# Editing a nanobody against a Pseudomonas lipoprotein

The target, a Pseudomonas lipoprotein: MKKLNVTVSLILLSILSGCASEPKTPKAGESVVYIKAQSGNEMLARSLDSERATSLNQFNISAGKHTMEVGLVKVGYQNSHRRCVATLTYGNFLPDSSYTLVENSSGADVKVALLDNEGKTVAETDKVPCL

The starting nanobody, numbered sequentially like the target: QVQLQESGGGLVQAGDSLRLSCAASGRTSNIDLMGWFRQAPGKEREFVAASTRGTYYADSVKGRFTISRNNAKNTVYLQMNSLKPEDTAVYYCVARVTYPGPRPGSRKYKTYWGQGTQVTVSS

Predicted complex (target, then binder):
Amino acid sequence: MKKLNVTVSLILLSILSGCASEPKTPKAGESVVYIKAQSGNEMLARSLDSERATSLNQFNISAGKHTMEVGLVKVGYQNSHRRCVATLTYGNFLPDSSYTLVENSSGADVKVALLDNEGKTVAETDKVPCL
Amino acid sequence: QVQLQESGGGLVQAGDSLRLSCAASGRTSNIDLMGWFRQAPGKEREFVAASTRGTYYADSVKGRFTISRNNAKNTVYLQMNSLKPEDTAVYYCVARVTYPGPRPGSRKYKTYWGQGTQVTVSS
Repeated sequence: MKKLNVTVSLILLSILSGCASEPKTPKAGESVVYIKAQSGNEMLARSLDSERATSLNQFNISAGKHTMEVGLVKVGYQNSHRRCVATLTYGNFLPDSSYTLVENSSGADVKVALLDNEGKTVAETDKVPCL
Repeated sequence: QVQLQESGGGLVQAGDSLRLSCAASGRTSNIDLMGWFRQAPGKEREFVAASTRGTYYADSVKGRFTISRNNAKNTVYLQMNSLKPEDTAVYYCVARVTYPGPRPGSRKYKTYWGQGTQVTVSS
């Protein structure tokens, strides 16, 4: 595998770099949804409105309604790992604003909440499936 | 605290026009956005239009609705032309007030909502 042709490697890196090079800065009128795991856990963007997310650590979204899917790795007792997928829909996104998706779990139940800029919960999942 | 008062809703026929108004009162300094959302029966509230540094519209209303704003009066307007039965909803005014955040150069927002005005478009 390390002896792949340089041309093939450059093409693969170029394709991955092109996909991963989407700007993180929101365009005029877009809002940002930050993704924030609890300490020791990881939470990453998976899809936005059923399309593969263009960034791992945030969504850039237009005003209005959006459905966001995130993956969560929760580290539990004795370093156990649970993998969860959460889907959250919110209809009241404003333009040029910021929001934060956070883990809002209670005991073994994993939930994801959307916070507005003031830290108020404006949407929350039910218990999310974990494996 | 900001209070929002919508007006101009009513019952009209498909193809008609309506103009909604929303006046902000109270502590209205630093309103940087005014806009409109709507909620049809049995549906979640959805974005319609906003006026801030630019103007923004939901795809379903582009070309038919026009948002405008009088900043001196802290009033936003929504001119709704070529109304369709699917435009039937309660229309809510929204305003966003900005203030300095905890870090230098950062901004915080507070969002205020009106009580809504009913728009009914009969076929």

All structures here are computer models, and their effects on binding are predicted rather than measured.

## R to V at position 107, Y to H at position 109

One would expect this mutant to bind about as tightly as the starting design, which remains the incumbent. Binder position 107 only grazes target N117 either way. H109 keeps the tyrosine's packing and backbone hydrogen bond with N117, suggesting that neither requires tyrosine.

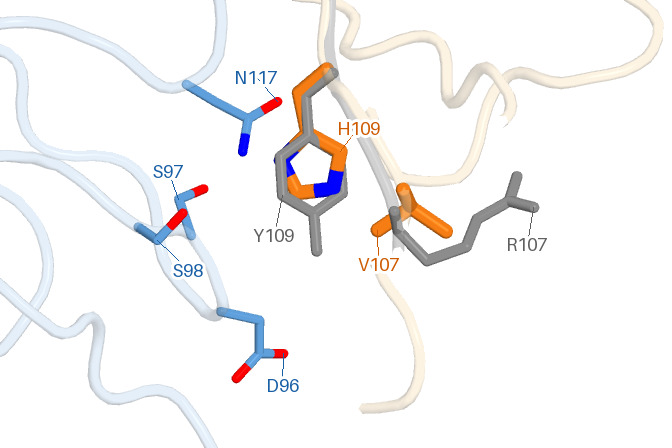
R107V and Y109H near target D96, S97, S98 and N117, with old side chains gray, new ones orange and target residues blue. Throughout, dashed lines are the polar contacts of just the one model drawn; the description keeps to bonds found in a majority of the models.

## L to V at position 33, Y to R at position 99

If we introduce these edits, the models show steady binding, and the incumbent stays. In CDR1, the shorter V33 hardly reaches target P95. In CDR3, R99 loses the tyrosine's hydrogen bond to target E118 and finds no stable partner, despite its complementary charge. New contacts from binder T52 to target P95 and D96 may compensate.

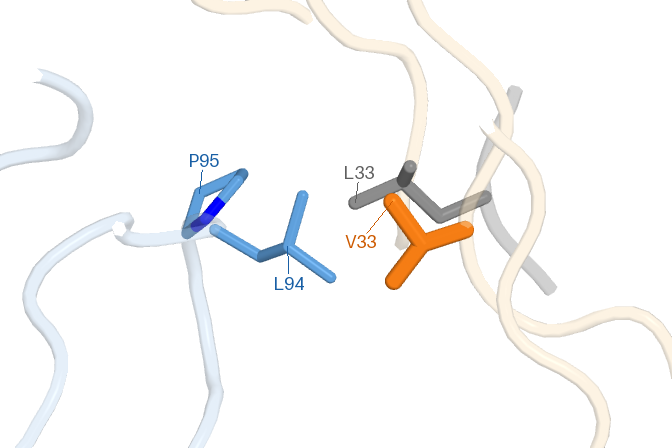
L33V beside target L94 and P95.

## Y to K at position 109, K to R at position 110

Predicted affinity following these CDR3 edits turns out higher, making this the incumbent. K109 still lies against target N117, though without the backbone hydrogen bond, and R110 preserves the packing and salt bridge with target E118. Binder L33 also reaches target L94, and binder T52 hydrogen-bonds to target D96. Extra positive charge may suit this acidic neighborhood, but neither edit can be credited alone.

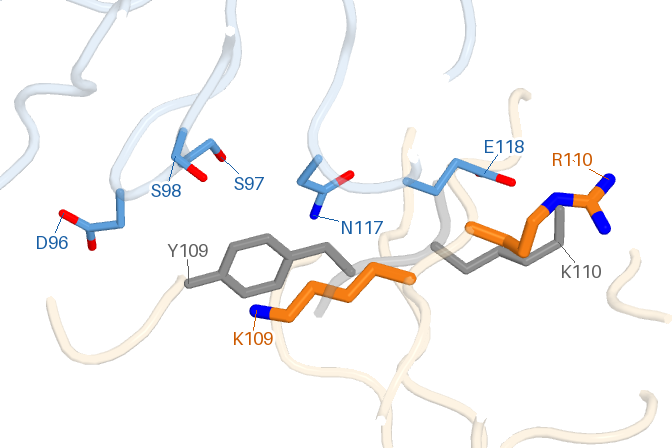
Y109K and K110R near target D96, S97, S98, N117 and E118.

## Y to S at position 56, V to A at position 94

This pair is predicted to be a large setback. In CDR2, Y56 rests on target A28, G29 and P95 and hydrogen-bonds to the G29 backbone, whereas serine only skims G29 and P95. Shrinking binder V94 removes its contact with target L94. Both edits strip away nonpolar packing, which plausibly explains the loss.

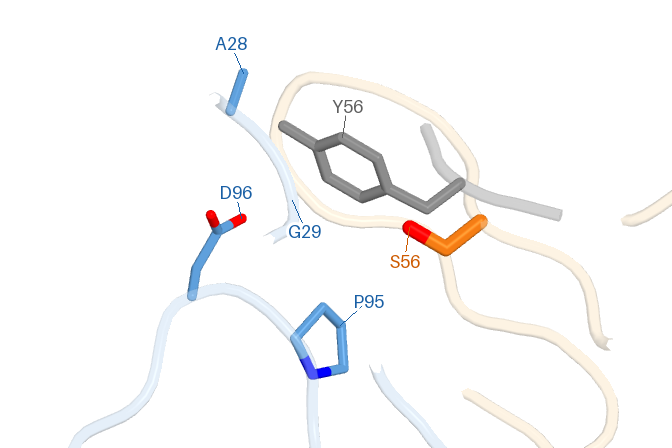
Y56S beside target A28, G29, P95 and D96.

## T to Q at position 52, R to S at position 53

Relative to the incumbent, these CDR2 edits make the modelled interaction much weaker. The contacts offer little explanation: Q52 keeps threonine's hydrogen bond and packing with target D96, and position 53 is marginal either way. Binder L33 does leave target L94, and removing a positive charge near D96 might hurt.

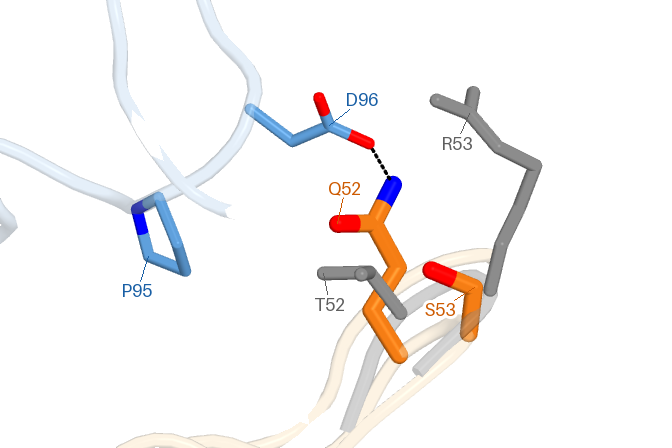
T52Q and R53S near target P95 and D96.

## L to F at position 33, K to Y at position 109

Where these edits are made, computed affinity drops sharply. Yet F33 covers target L94 and P95 as leucine does, and Y109 recovers the backbone hydrogen bond to target N117. The bulkier F33 or the lost charge could be responsible, but the contacts do not settle it.

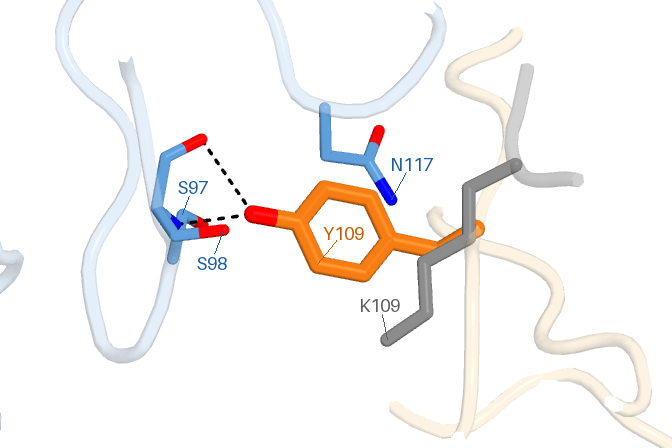
K109Y near target S97, S98 and N117.

## V to T at position 97, T to P at position 111

One would expect this mutant to bind more tightly, and it becomes the incumbent. Binder position 97 has no stable target contact before or after. P111 settles against target L94, which threonine only brushed, and binder Y99 regains its hydrogen bond to target E118. Binder R96 trades hydrogen bonds with target D96 and S97 for the P95 backbone. Proline restricts backbone motion, so it may help position CDR3.

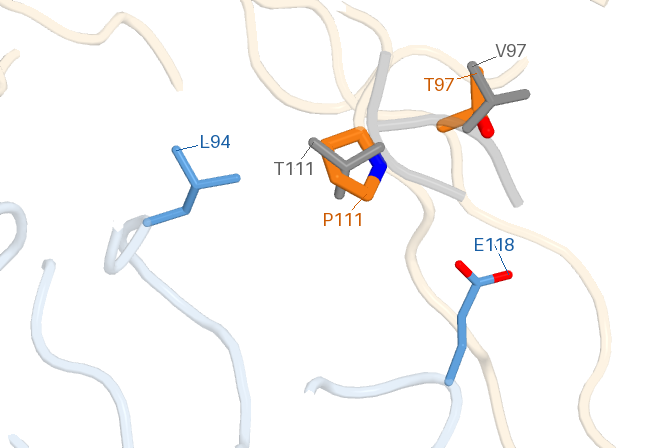
T111P and V97T with target L94 and E118.

## L to I at position 33, Y to F at position 99

If we introduce this pair, the prediction is looser binding. I33, branched closer to the backbone, loses leucine's packing on target P95. F99 lacks the hydroxyl that hydrogen-bonds to target E118, and binder K108 loses its hydrogen bond to the target N117 backbone. Since similar losses at 33 and 99 were tolerated earlier, the surrounding changes may matter too.

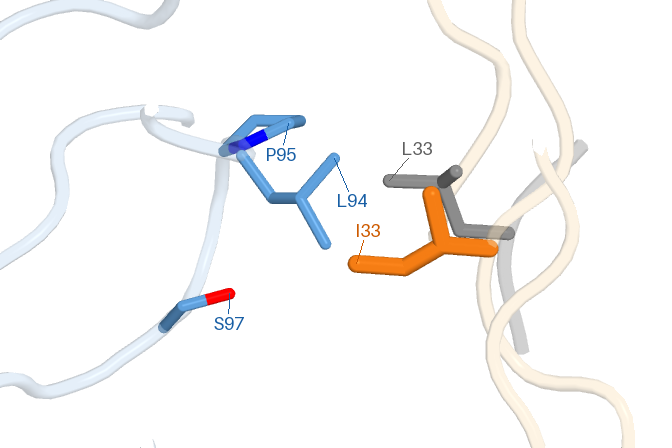
L33I beside target L94, P95 and S97.

## A to V at position 50, R to P at position 107

Modelled affinity following these edits turns out higher, so both join the incumbent. V50 in CDR2 offers target P95 a slightly larger nonpolar surface, while P107 stays peripheral to target N117 and may stiffen CDR3. Binder framework residue R45 gains a hydrogen bond to target N92, although the T52 hydrogen bond and P111 packing fade. Either edit could be responsible.

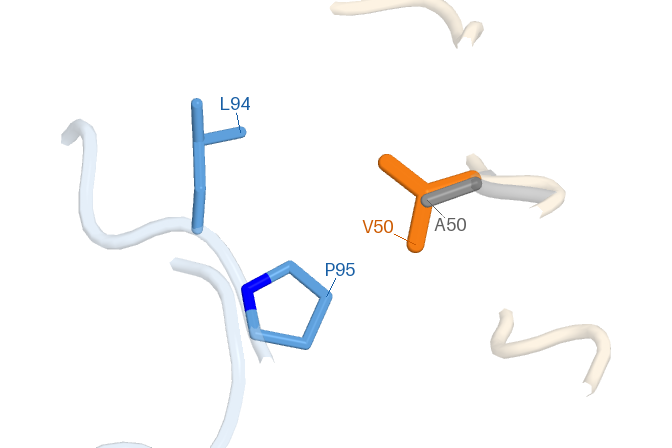
A50V beside target L94 and P95.

## R to K at position 110, P to L at position 111

This combination is likely a major setback for binding. K110 keeps the charge but loses arginine's salt bridge and packing with target E118. L111 does pack against target L94, but binder Y56 loses its hydrogen bond to target G29. Lysine formed that salt bridge in the starting design, so removing the proline may have changed how the loop presents it.

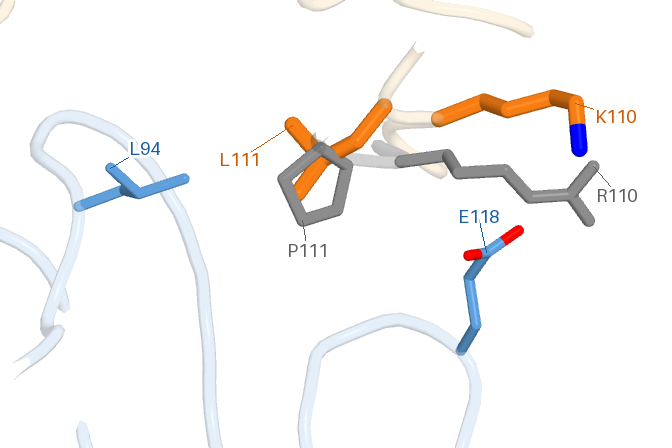
R110K and P111L with target L94 and E118.

## K to R at position 108, K to Y at position 109

Relative to the incumbent, these edits make the predicted interaction far weaker. R108 still touches target N117 but loses lysine's hydrogen bond to its backbone, and binder R45 loses its hydrogen bond to target N92. Y109 reproduces the contacts that K109 now makes with target D96, S97 and N117. Both returns to tyrosine fare poorly, hinting that charge helps here, though each comes with another edit.

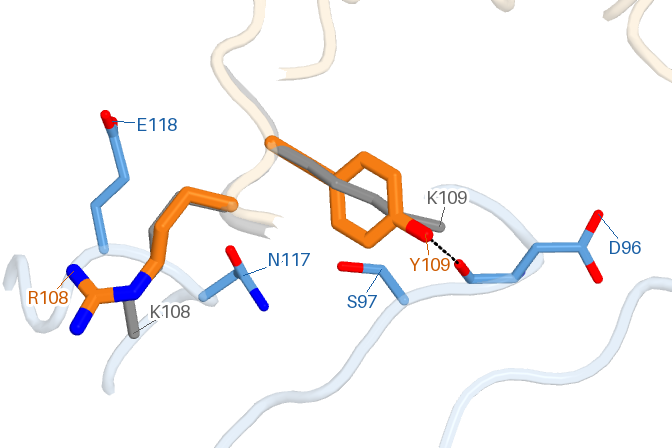
K109Y and K108R near target D96, S97, N117 and E118.

## V to P at position 50, R to K at position 96

Where this pair is introduced, computed affinity falls steeply, and the binder cannot be placed reliably. In the incumbent, V50 packs against target P95 and binder R96 hydrogen-bonds to its backbone. Proline could distort the strand at position 50, and lysine lacks arginine's reach, but both explanations are conjecture.

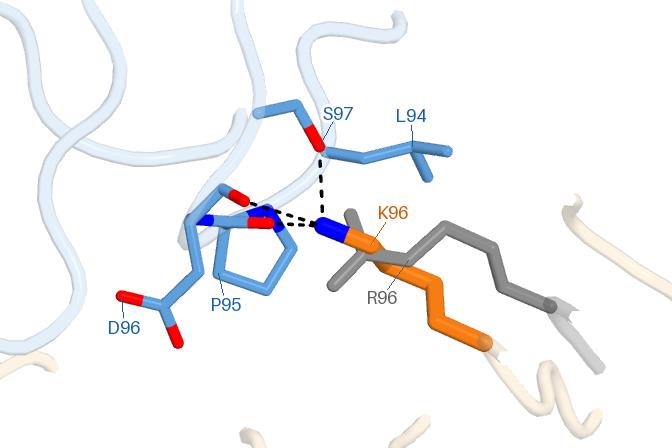
R96K near target L94, P95, D96 and S97.

## T to L at position 52, Y to H at position 56

One would expect this mutant to bind more weakly than the incumbent. L52 adds packing against target D96, though a nonpolar side chain is a poor partner for a carboxylate. The smaller H56 loses tyrosine's packing and hydrogen bond at target G29. Together with the serine result, this suggests that tyrosine's length matters.

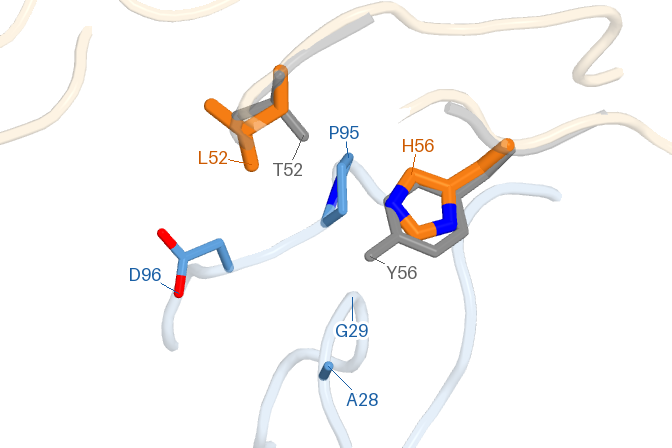
Y56H and T52L near target A28, G29, P95 and D96.

## L to T at position 33, Y to V at position 99

If we make these edits, the models show much looser binding and no trustworthy arrangement of the complex. Threonine is shorter and more polar than the leucine resting on target P95, and valine cannot replace tyrosine's hydrogen bond to target E118. Weakening both sites may be the cause, although an earlier pair of edits here was tolerated.

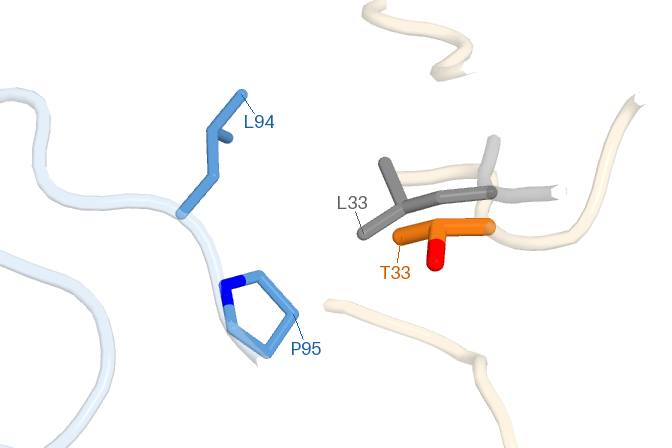
L33T beside target L94 and P95.

## V to W at position 50, T to Y at position 52

Predicted affinity following these edits turns out far lower. W50 spans target A63 and P95, and Y52 hydrogen-bonds to target D96. However, binder R45 and Y56 lose their hydrogen bonds to target N92 and G29, and binder F47 leaves target G64. The large rings probably push their neighbors out of place.

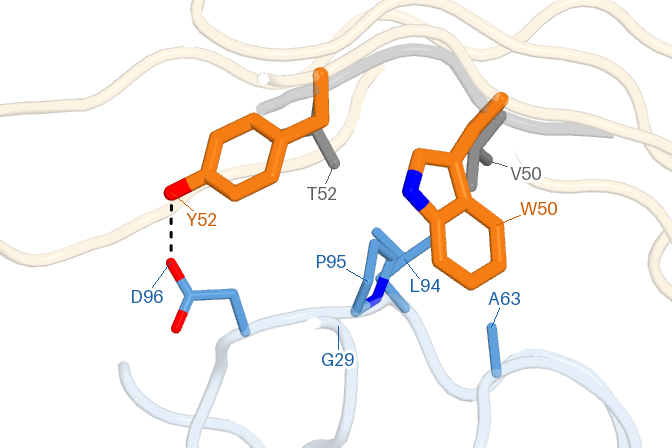
V50W and T52Y near target G29, A63, L94, P95 and D96.

## What this target wants from a binder

The best design overall carries A50V, V97T, R107P, Y109K, K110R and T111P. It has a confidently modelled interface and is predicted to bind much better than the start.

Its sequence: QVQLQESGGGLVQAGDSLRLSCAASGRTSNIDLMGWFRQAPGKEREFVAVSTRGTYYADSVKGRFTISRNNAKNTVYLQMNSLKPEDTAVYYCVARTTYPGPRPGSPKKRPYWGQGTQVTVSS

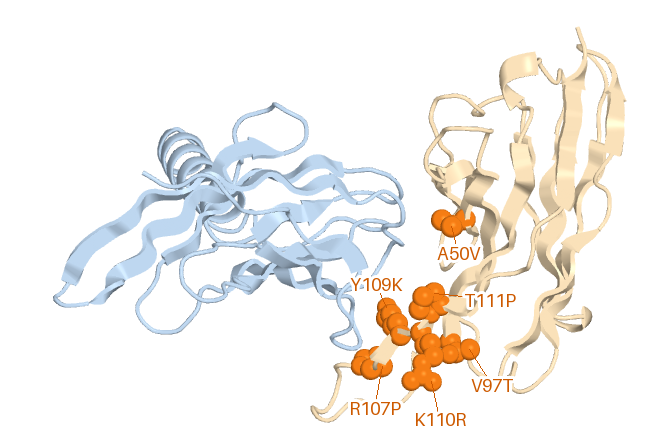
The final complex, with the target pale blue, the binder pale orange and the side chains that differ from the start as orange spheres.

The predictions favor medium-sized nonpolar side chains, binder L33 and V50, against target P95, with binder R96 hydrogen-bonding to its backbone. Binder Y56 supplies a ring and a hydrogen bond at target G29. The framework contributes too, although it is never edited: F37 packs against target N92 and L94, F47 covers target A63 and G64, and R45 hydrogen-bonds to N92.

In CDR3, the models favor long, positively charged side chains: K108 at target N117, K109 across target D96, S97 and N117, and R110 paired with target E118, which also hydrogen-bonds to binder Y99. Prolines at binder positions 107 and 111 may help through loop shape rather than direct contact.

The predictions argue against shrinking binder Y56, crowding positions 50 and 52 with large rings, putting proline at 50, or assuming that lysine and arginine are interchangeable. Because every mutant pairs two edits, these preferences for individual positions remain inferences.